The target was chemokine (C-C motif) ligand 33, duplicate 3 precursor, from Cypriniformes.

Target sequence: MRASSVFLLLGLTVLMAWTSEAQPAIPEPCCFNFIDFPIPANKVVSAVRTVSRCAVKGIVVTTPRTQFCVKPDEDWIKPIMEKQQ

Starting antibody Fv, numbered sequentially along each chain: VH: EVQLVQSGAEVKKPGESLKISCKGSGYTFIHYGIGWVRQMPGKGLEWMGIIHIEYSFIRYSPSFQGQVTISADKSITTAYLQWSSLKASDTAMYYCARDDQLDGLDYWGQGTLVTVSS VL: DIVMTQTPLSSPVTLGQPASISCRSSQSLLDSGGKNRLSWLQQRPGQPPRLLIYDASNRFSGVPDRFSGSGAGTDFTLKISRVEAEDVGVYYCMQLQKSPLTFGGGTKVEIK

All structures and binding effects described here were computed, not measured.

## Trial 1: light S32->R

Light S32, in CDR-L1, only grazed target N33, Q67 and C69. Given the replacement S32->R, predicted binding stayed level, and the starting design remained the incumbent, the best design so far. The arginine lay against target V60, Q67 and C69 and formed hydrogen bonds to Q67 and the C30 backbone. The cost of ordering and partly burying a long, charged side chain may have offset these contacts.

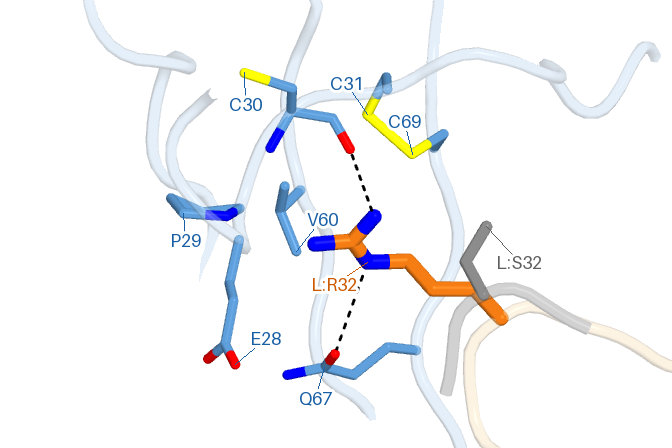
Light S32->R, with the old side chain in gray, the new one in orange, and target residues including C30, V60, Q67 and C69 in blue. Here and below, any dashes link polar atoms that lie close in one sampled model; a bond that most other predictions lack is treated as absent in the text.

## Trial 2: heavy Q101->I

Heavy Q101, in CDR-H3, rested on target P40. When Q101->I was introduced into the incumbent, modelled binding improved greatly, and the replacement was carried forward. The isoleucine kept the P40 contact and also reached target F37, so a nonpolar side chain probably suited this hydrophobic patch better than an amide. Elsewhere, heavy Y55 met target I39, heavy D100 formed a salt bridge with target K43, and the heavy L102 backbone hydrogen-bonded to target R65.

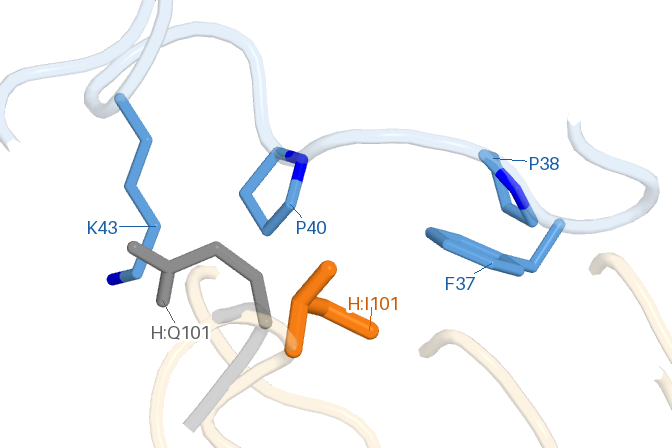
Heavy Q101->I beside target F37, P38, P40 and K43.

## Trial 3: heavy F57->E/D100->E

Heavy F57, in CDR-H2, lay against target P38, while heavy D100, in CDR-H3, formed a salt bridge with target K43. In predicted binding, F57->E/D100->E made the binder inferior to the incumbent, and the pair was dropped. Both glutamates kept those contacts, but heavy E57 sat near target E74, and heavy R59 lost its salt bridge to target D36. Charge repulsion and loss of the aromatic ring were plausible causes, although this trial did not separate the two replacements.

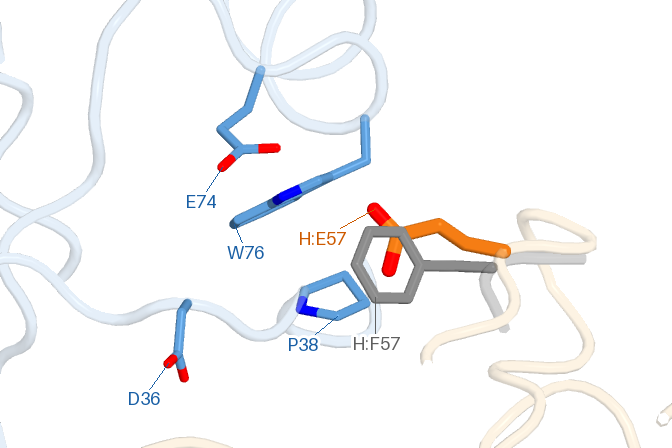
Heavy F57->E with target D36, P38, E74 and W76.

## Trial 4: heavy H31->N/H52->D

Heavy H31, in CDR-H1, touched and hydrogen-bonded to target N42, and heavy H52, in CDR-H2, contacted target P38. With the binder carrying H31->N/H52->D, its affinity was expected to fall, so the incumbent stood.

Both new residues touched the same partners, but the hydrogen bond to N42 was gone. Heavy E54 and Y55 also lost their bonds to the backbone of target A41 and I39, respectively. Heavy Y55 traded target P38 for P79, and heavy F57 met target D75 and W76. This disturbance of the CDR-H2 contacts may explain the decline, which could not be assigned to either replacement alone.

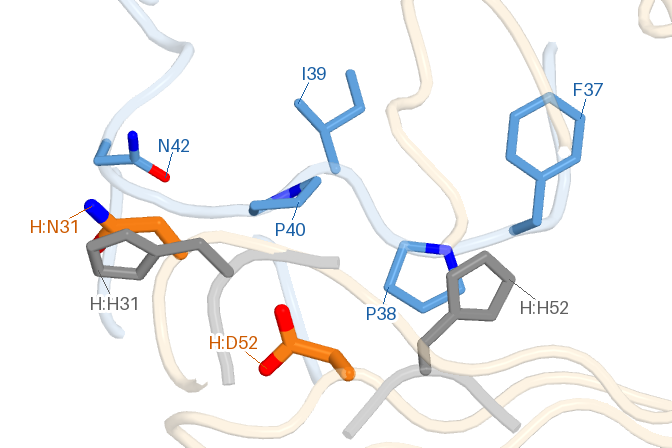
Heavy H31->N/H52->D with target F37, P38, I39, P40 and N42.

## Trial 5: heavy Y55->F

Heavy Y55, in CDR-H2, sat against target P38, I39 and W76 and hydrogen-bonded to the backbone of I39 and A41. The Y55->F variant was predicted to bind about equally and was not kept. Without the hydroxyl, both hydrogen bonds disappeared, but the ring held its other contacts and added target P40. The ring therefore seemed to supply most of this position's value.

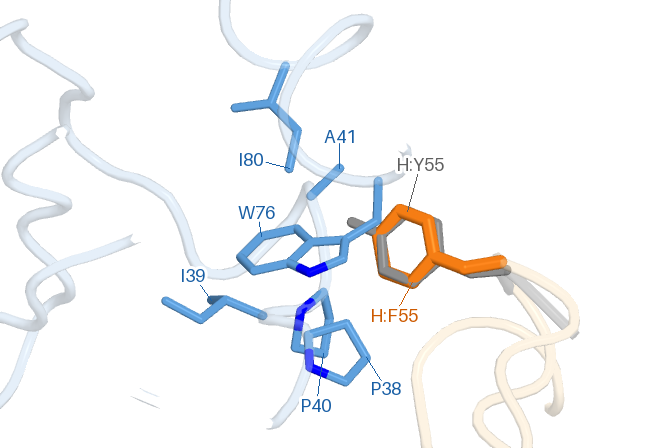
Heavy Y55->F among target P38, I39, P40, A41 and W76.

## Trial 6: light S32->F

Light S32 made only glancing contact with target N33, Q67, F68 and C69. For computed binding, S32->F was beneficial, and it joined heavy I101 in the incumbent. The phenyl ring settled against target P29, V60, Q67 and C69. Arginine had reached much the same surface without benefit, which suggested that this largely nonpolar patch rewarded a rigid, uncharged cover more than size alone.

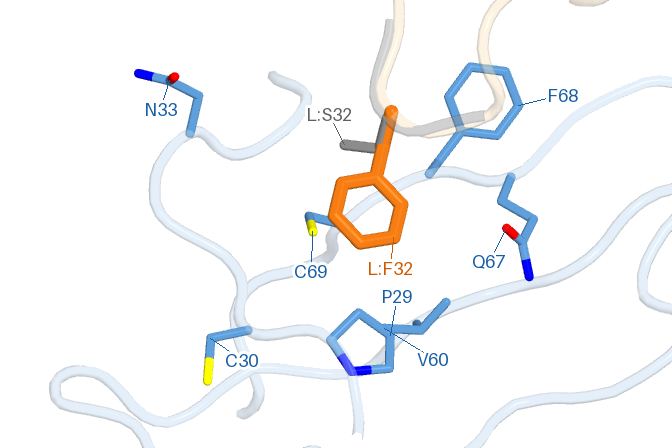
Light S32->F with target P29, V60, Q67, F68 and C69.

## Trial 7: light G33->L

Light G33, in CDR-L1, shared a backbone-to-backbone hydrogen bond with target Q67. Given G33->L, predicted binding dropped sharply, and glycine was retained. The leucine touched target T66 and Q67, but the backbone bond was lost. Light D31 and K35 no longer rested on target T66, nor light R37 on target F68. New contacts from heavy R59 to target D36 and heavy I101 to target F68 did not compensate. A bulky side chain probably kept the loop from lying close along the target strand.

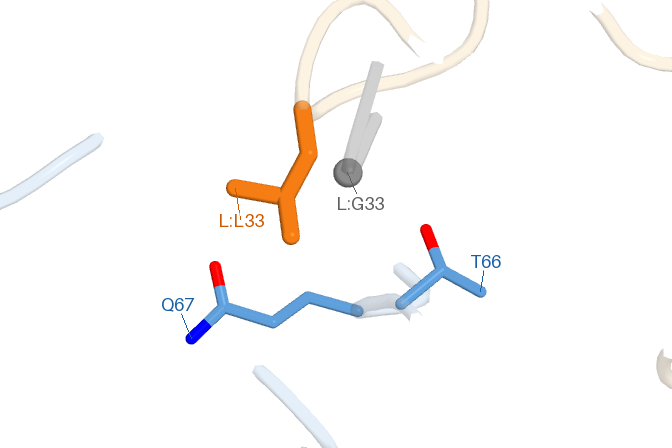
Light G33->L next to target T66 and Q67.

## Trial 8: light R37->Q/S99->A

Light R37, in CDR-L1, leaned on target F68, and light S99, in CDR-L3, hydrogen-bonded to target D36 through both backbone and side chain. When R37->Q/S99->A was introduced into the incumbent, modelled binding declined steeply, and neither replacement was kept.

The glutamine only brushed target R65 and T66, the alanine had no lasting contact, and the antibody shifted on the target. Heavy R59, I101 and L102 lost contacts with target D36, F37 and F68, respectively, while heavy H31, H52 and I101 gained others with target K43, F37 and I39. One or both original light residues probably helped hold the binding orientation.

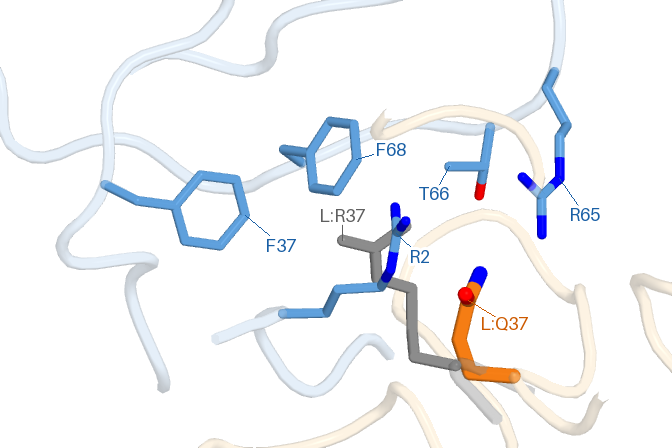
Light R37->Q with target F37, R65, T66 and F68.

## Trial 9: heavy H52->F

Heavy H52 lay against target P38. In predicted binding, H52->F put the binder on par with the incumbent, which stayed unchanged. The phenylalanine kept the P38 contact, while heavy F57 reached target F37 and heavy R59 settled against target D36. Either flat ring appeared adequate against the proline.

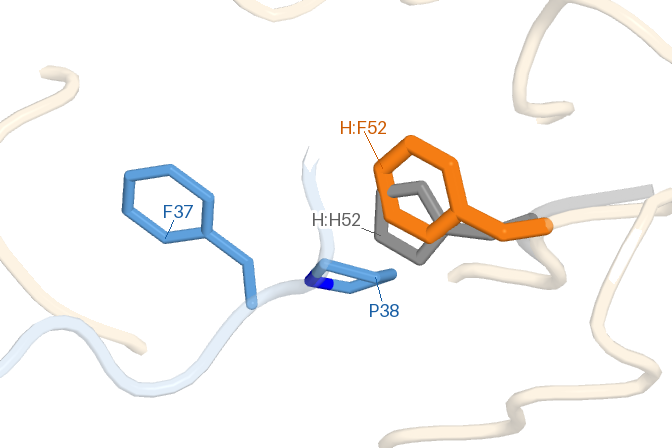
Heavy H52->F beside target F37 and P38.

## Trial 10: heavy Y55->F

In the incumbent that now contained light F32, heavy Y55 still touched target P38, I39 and W76 and bonded to the I39 and A41 backbone. With Y55->F, affinity was expected to hold steady, and tyrosine stayed. As in trial 5, the ring added target P40 and the hydrogen bonds were lost. Those bonds may have done little more than repay the cost of removing the hydroxyl from water.

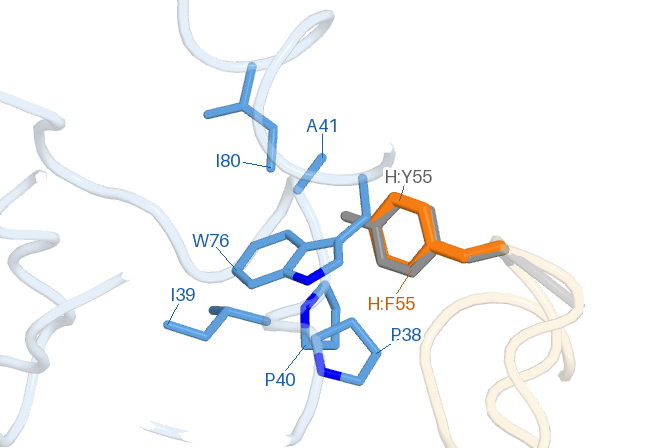
Heavy Y55->F with target P38, I39, P40, A41, W76 and I80.

## Trial 11: heavy D100->E

In this incumbent, heavy D100 rested against target K43. The D100->E variant was predicted to bind worse and was set aside. The glutamate kept that contact and formed a salt bridge with K43, heavy H52 and F57 reached target F37, and heavy I101 reached target I39. However, heavy L102 lost its contacts with target K43 and T63 and its backbone bond to R65. The longer side chain may have unsettled CDR-H3, and it could also have contributed to the decline in trial 3.

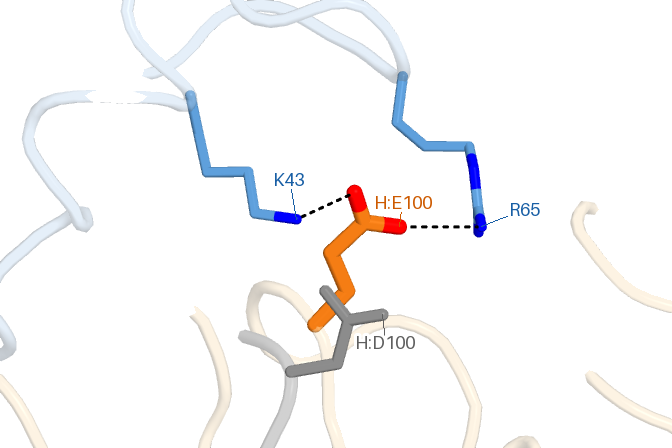
Heavy D100->E with target K43 and R65.

## Trial 12: heavy L102->D

Heavy L102, in CDR-H3, touched target K43, T63, R65 and F68, and its backbone hydrogen-bonded to R65. For computed binding, L102->D was inconsequential, so leucine remained. The aspartate formed a salt bridge with K43 and still lay against R65, while heavy I101 gained target I39 and K43. Attraction to this basic part of the target plausibly balanced the lost contacts.

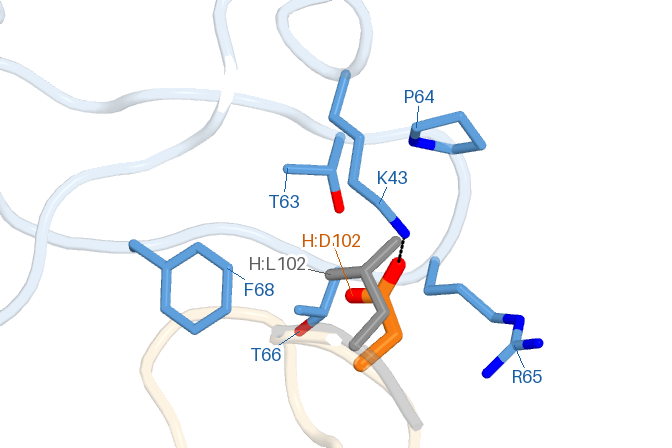
Heavy L102->D among target K43, T63, R65 and F68.

## Trial 13: heavy D99->H/light S99->E

Heavy D99, in CDR-H3, had no lasting target contact, whereas light S99 made two hydrogen bonds to target D36. Given heavy D99->H/light S99->E, predicted binding rose, and both replacements entered the incumbent.

The histidine likewise made no stable contact. The glutamate kept the backbone bond to D36 and reached target F37, although it placed a negative charge near D36. Heavy I101 gained target I39 and K43, and heavy L102 lost target T63. Fuller coverage around F37 or an indirect adjustment of CDR-H3 may have helped, but the contacts gave no clear explanation, and neither replacement was tried alone.

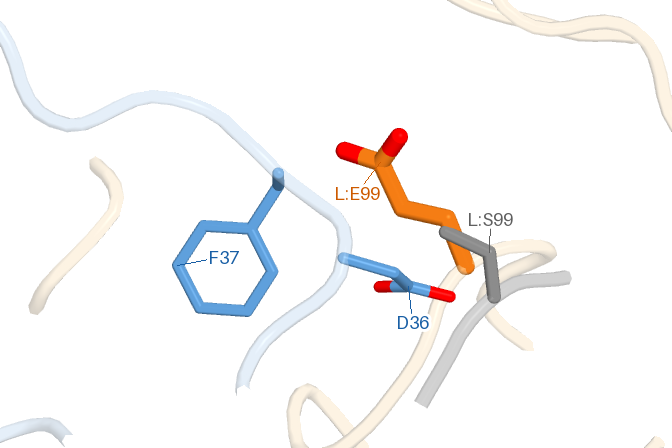
Light S99->E beside target D36 and F37.

## Trial 14: heavy I101->V

Heavy I101 now contacted target F37, I39, P40 and K43. When I101->V was introduced into the incumbent, modelled binding held steady, and isoleucine was retained. The valine kept all these contacts except I39, and heavy L102 regained target T63. A branched nonpolar side chain apparently sufficed even with one carbon fewer.

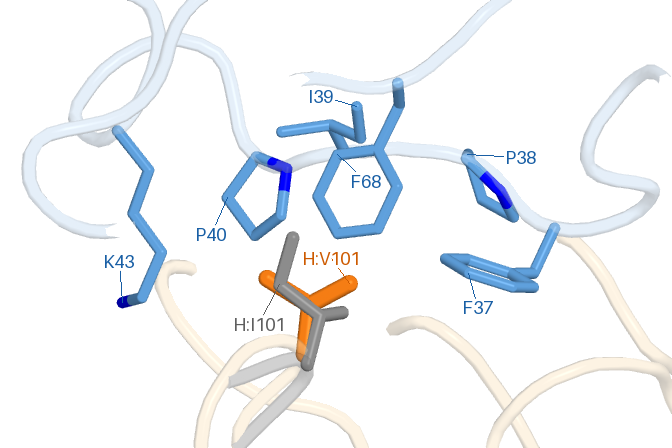
Heavy I101->V with target F37, I39, P40 and K43.

## Trial 15: heavy R59->K/I101->V

Heavy R59, in CDR-H2, hydrogen-bonded to the backbone of target D36, and heavy I101 covered target F37, I39, P40 and K43. In predicted binding, R59->K/I101->V left the binder on par with the incumbent, and the pair was not adopted. The lysine exchanged the backbone bond for a salt bridge with D36, and the valine kept the isoleucine's partners. Heavy H31 and L102 gained contacts with target K43 and T63, respectively, and the charge of light E99 no longer sat close to D36. Both replacements were conservative, which probably explained the even result.

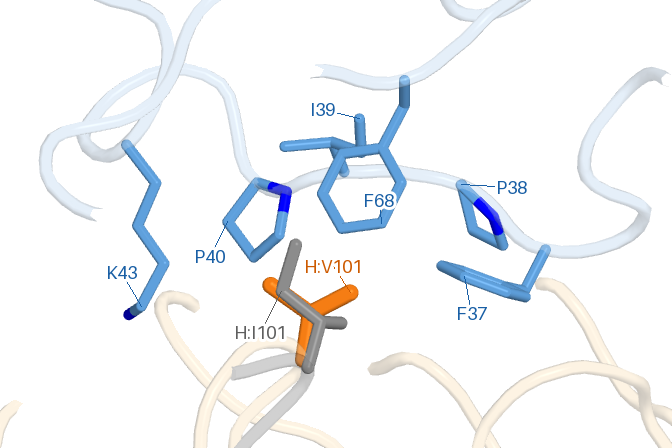
Heavy I101->V with target F37, P38, I39, P40, K43 and F68.

## The best design and what the predictions favored

The best design came from trial 13 and carried heavy D99->H/Q101->I and light S32->F/S99->E. It was predicted to bind far better than the start, with a confidently modelled interface.

Final sequence: VH: EVQLVQSGAEVKKPGESLKISCKGSGYTFIHYGIGWVRQMPGKGLEWMGIIHIEYSFIRYSPSFQGQVTISADKSITTAYLQWSSLKASDTAMYYCARHDILDGLDYWGQGTLVTVSS VL: DIVMTQTPLSSPVTLGQPASISCRSSQSLLDFGGKNRLSWLQQRPGQPPRLLIYDASNRFSGVPDRFSGSGAGTDFTLKISRVEAEDVGVYYCMQLQKEPLTFGGGTKVEIK

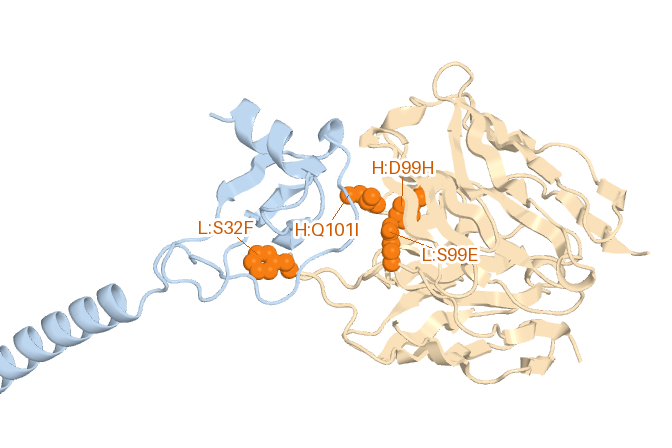
The whole final complex, with the target in pale blue, the binder in pale orange and the side chains that differ from the start as orange spheres.

The predictions favored nonpolar cover on two target patches: a branched aliphatic residue, isoleucine or valine, at heavy 101 against target F37 and P40, and phenylalanine at light 32 against target P29, V60, Q67 and C69. Around target P38, the favored designs kept rings at heavy 52, 55 and 57, with phenylalanine acceptable at each. They also kept glycine at light 33 beside target Q67, arginine at light 37 against target F68, and aspartate at heavy 100. Heavy 102 accepted leucine or aspartate near target K43 and R65, and heavy H99 with light E99 was favored as a pair.

The predictions argued against bulk at light 33 and a longer acid at heavy 100. They also disfavored the paired replacements that put an acid at heavy 52 or 57, and the combination light R37->Q/S99->A. An added hydrogen bond or salt bridge did not by itself mean better predicted binding, particularly when neighbouring contacts were lost.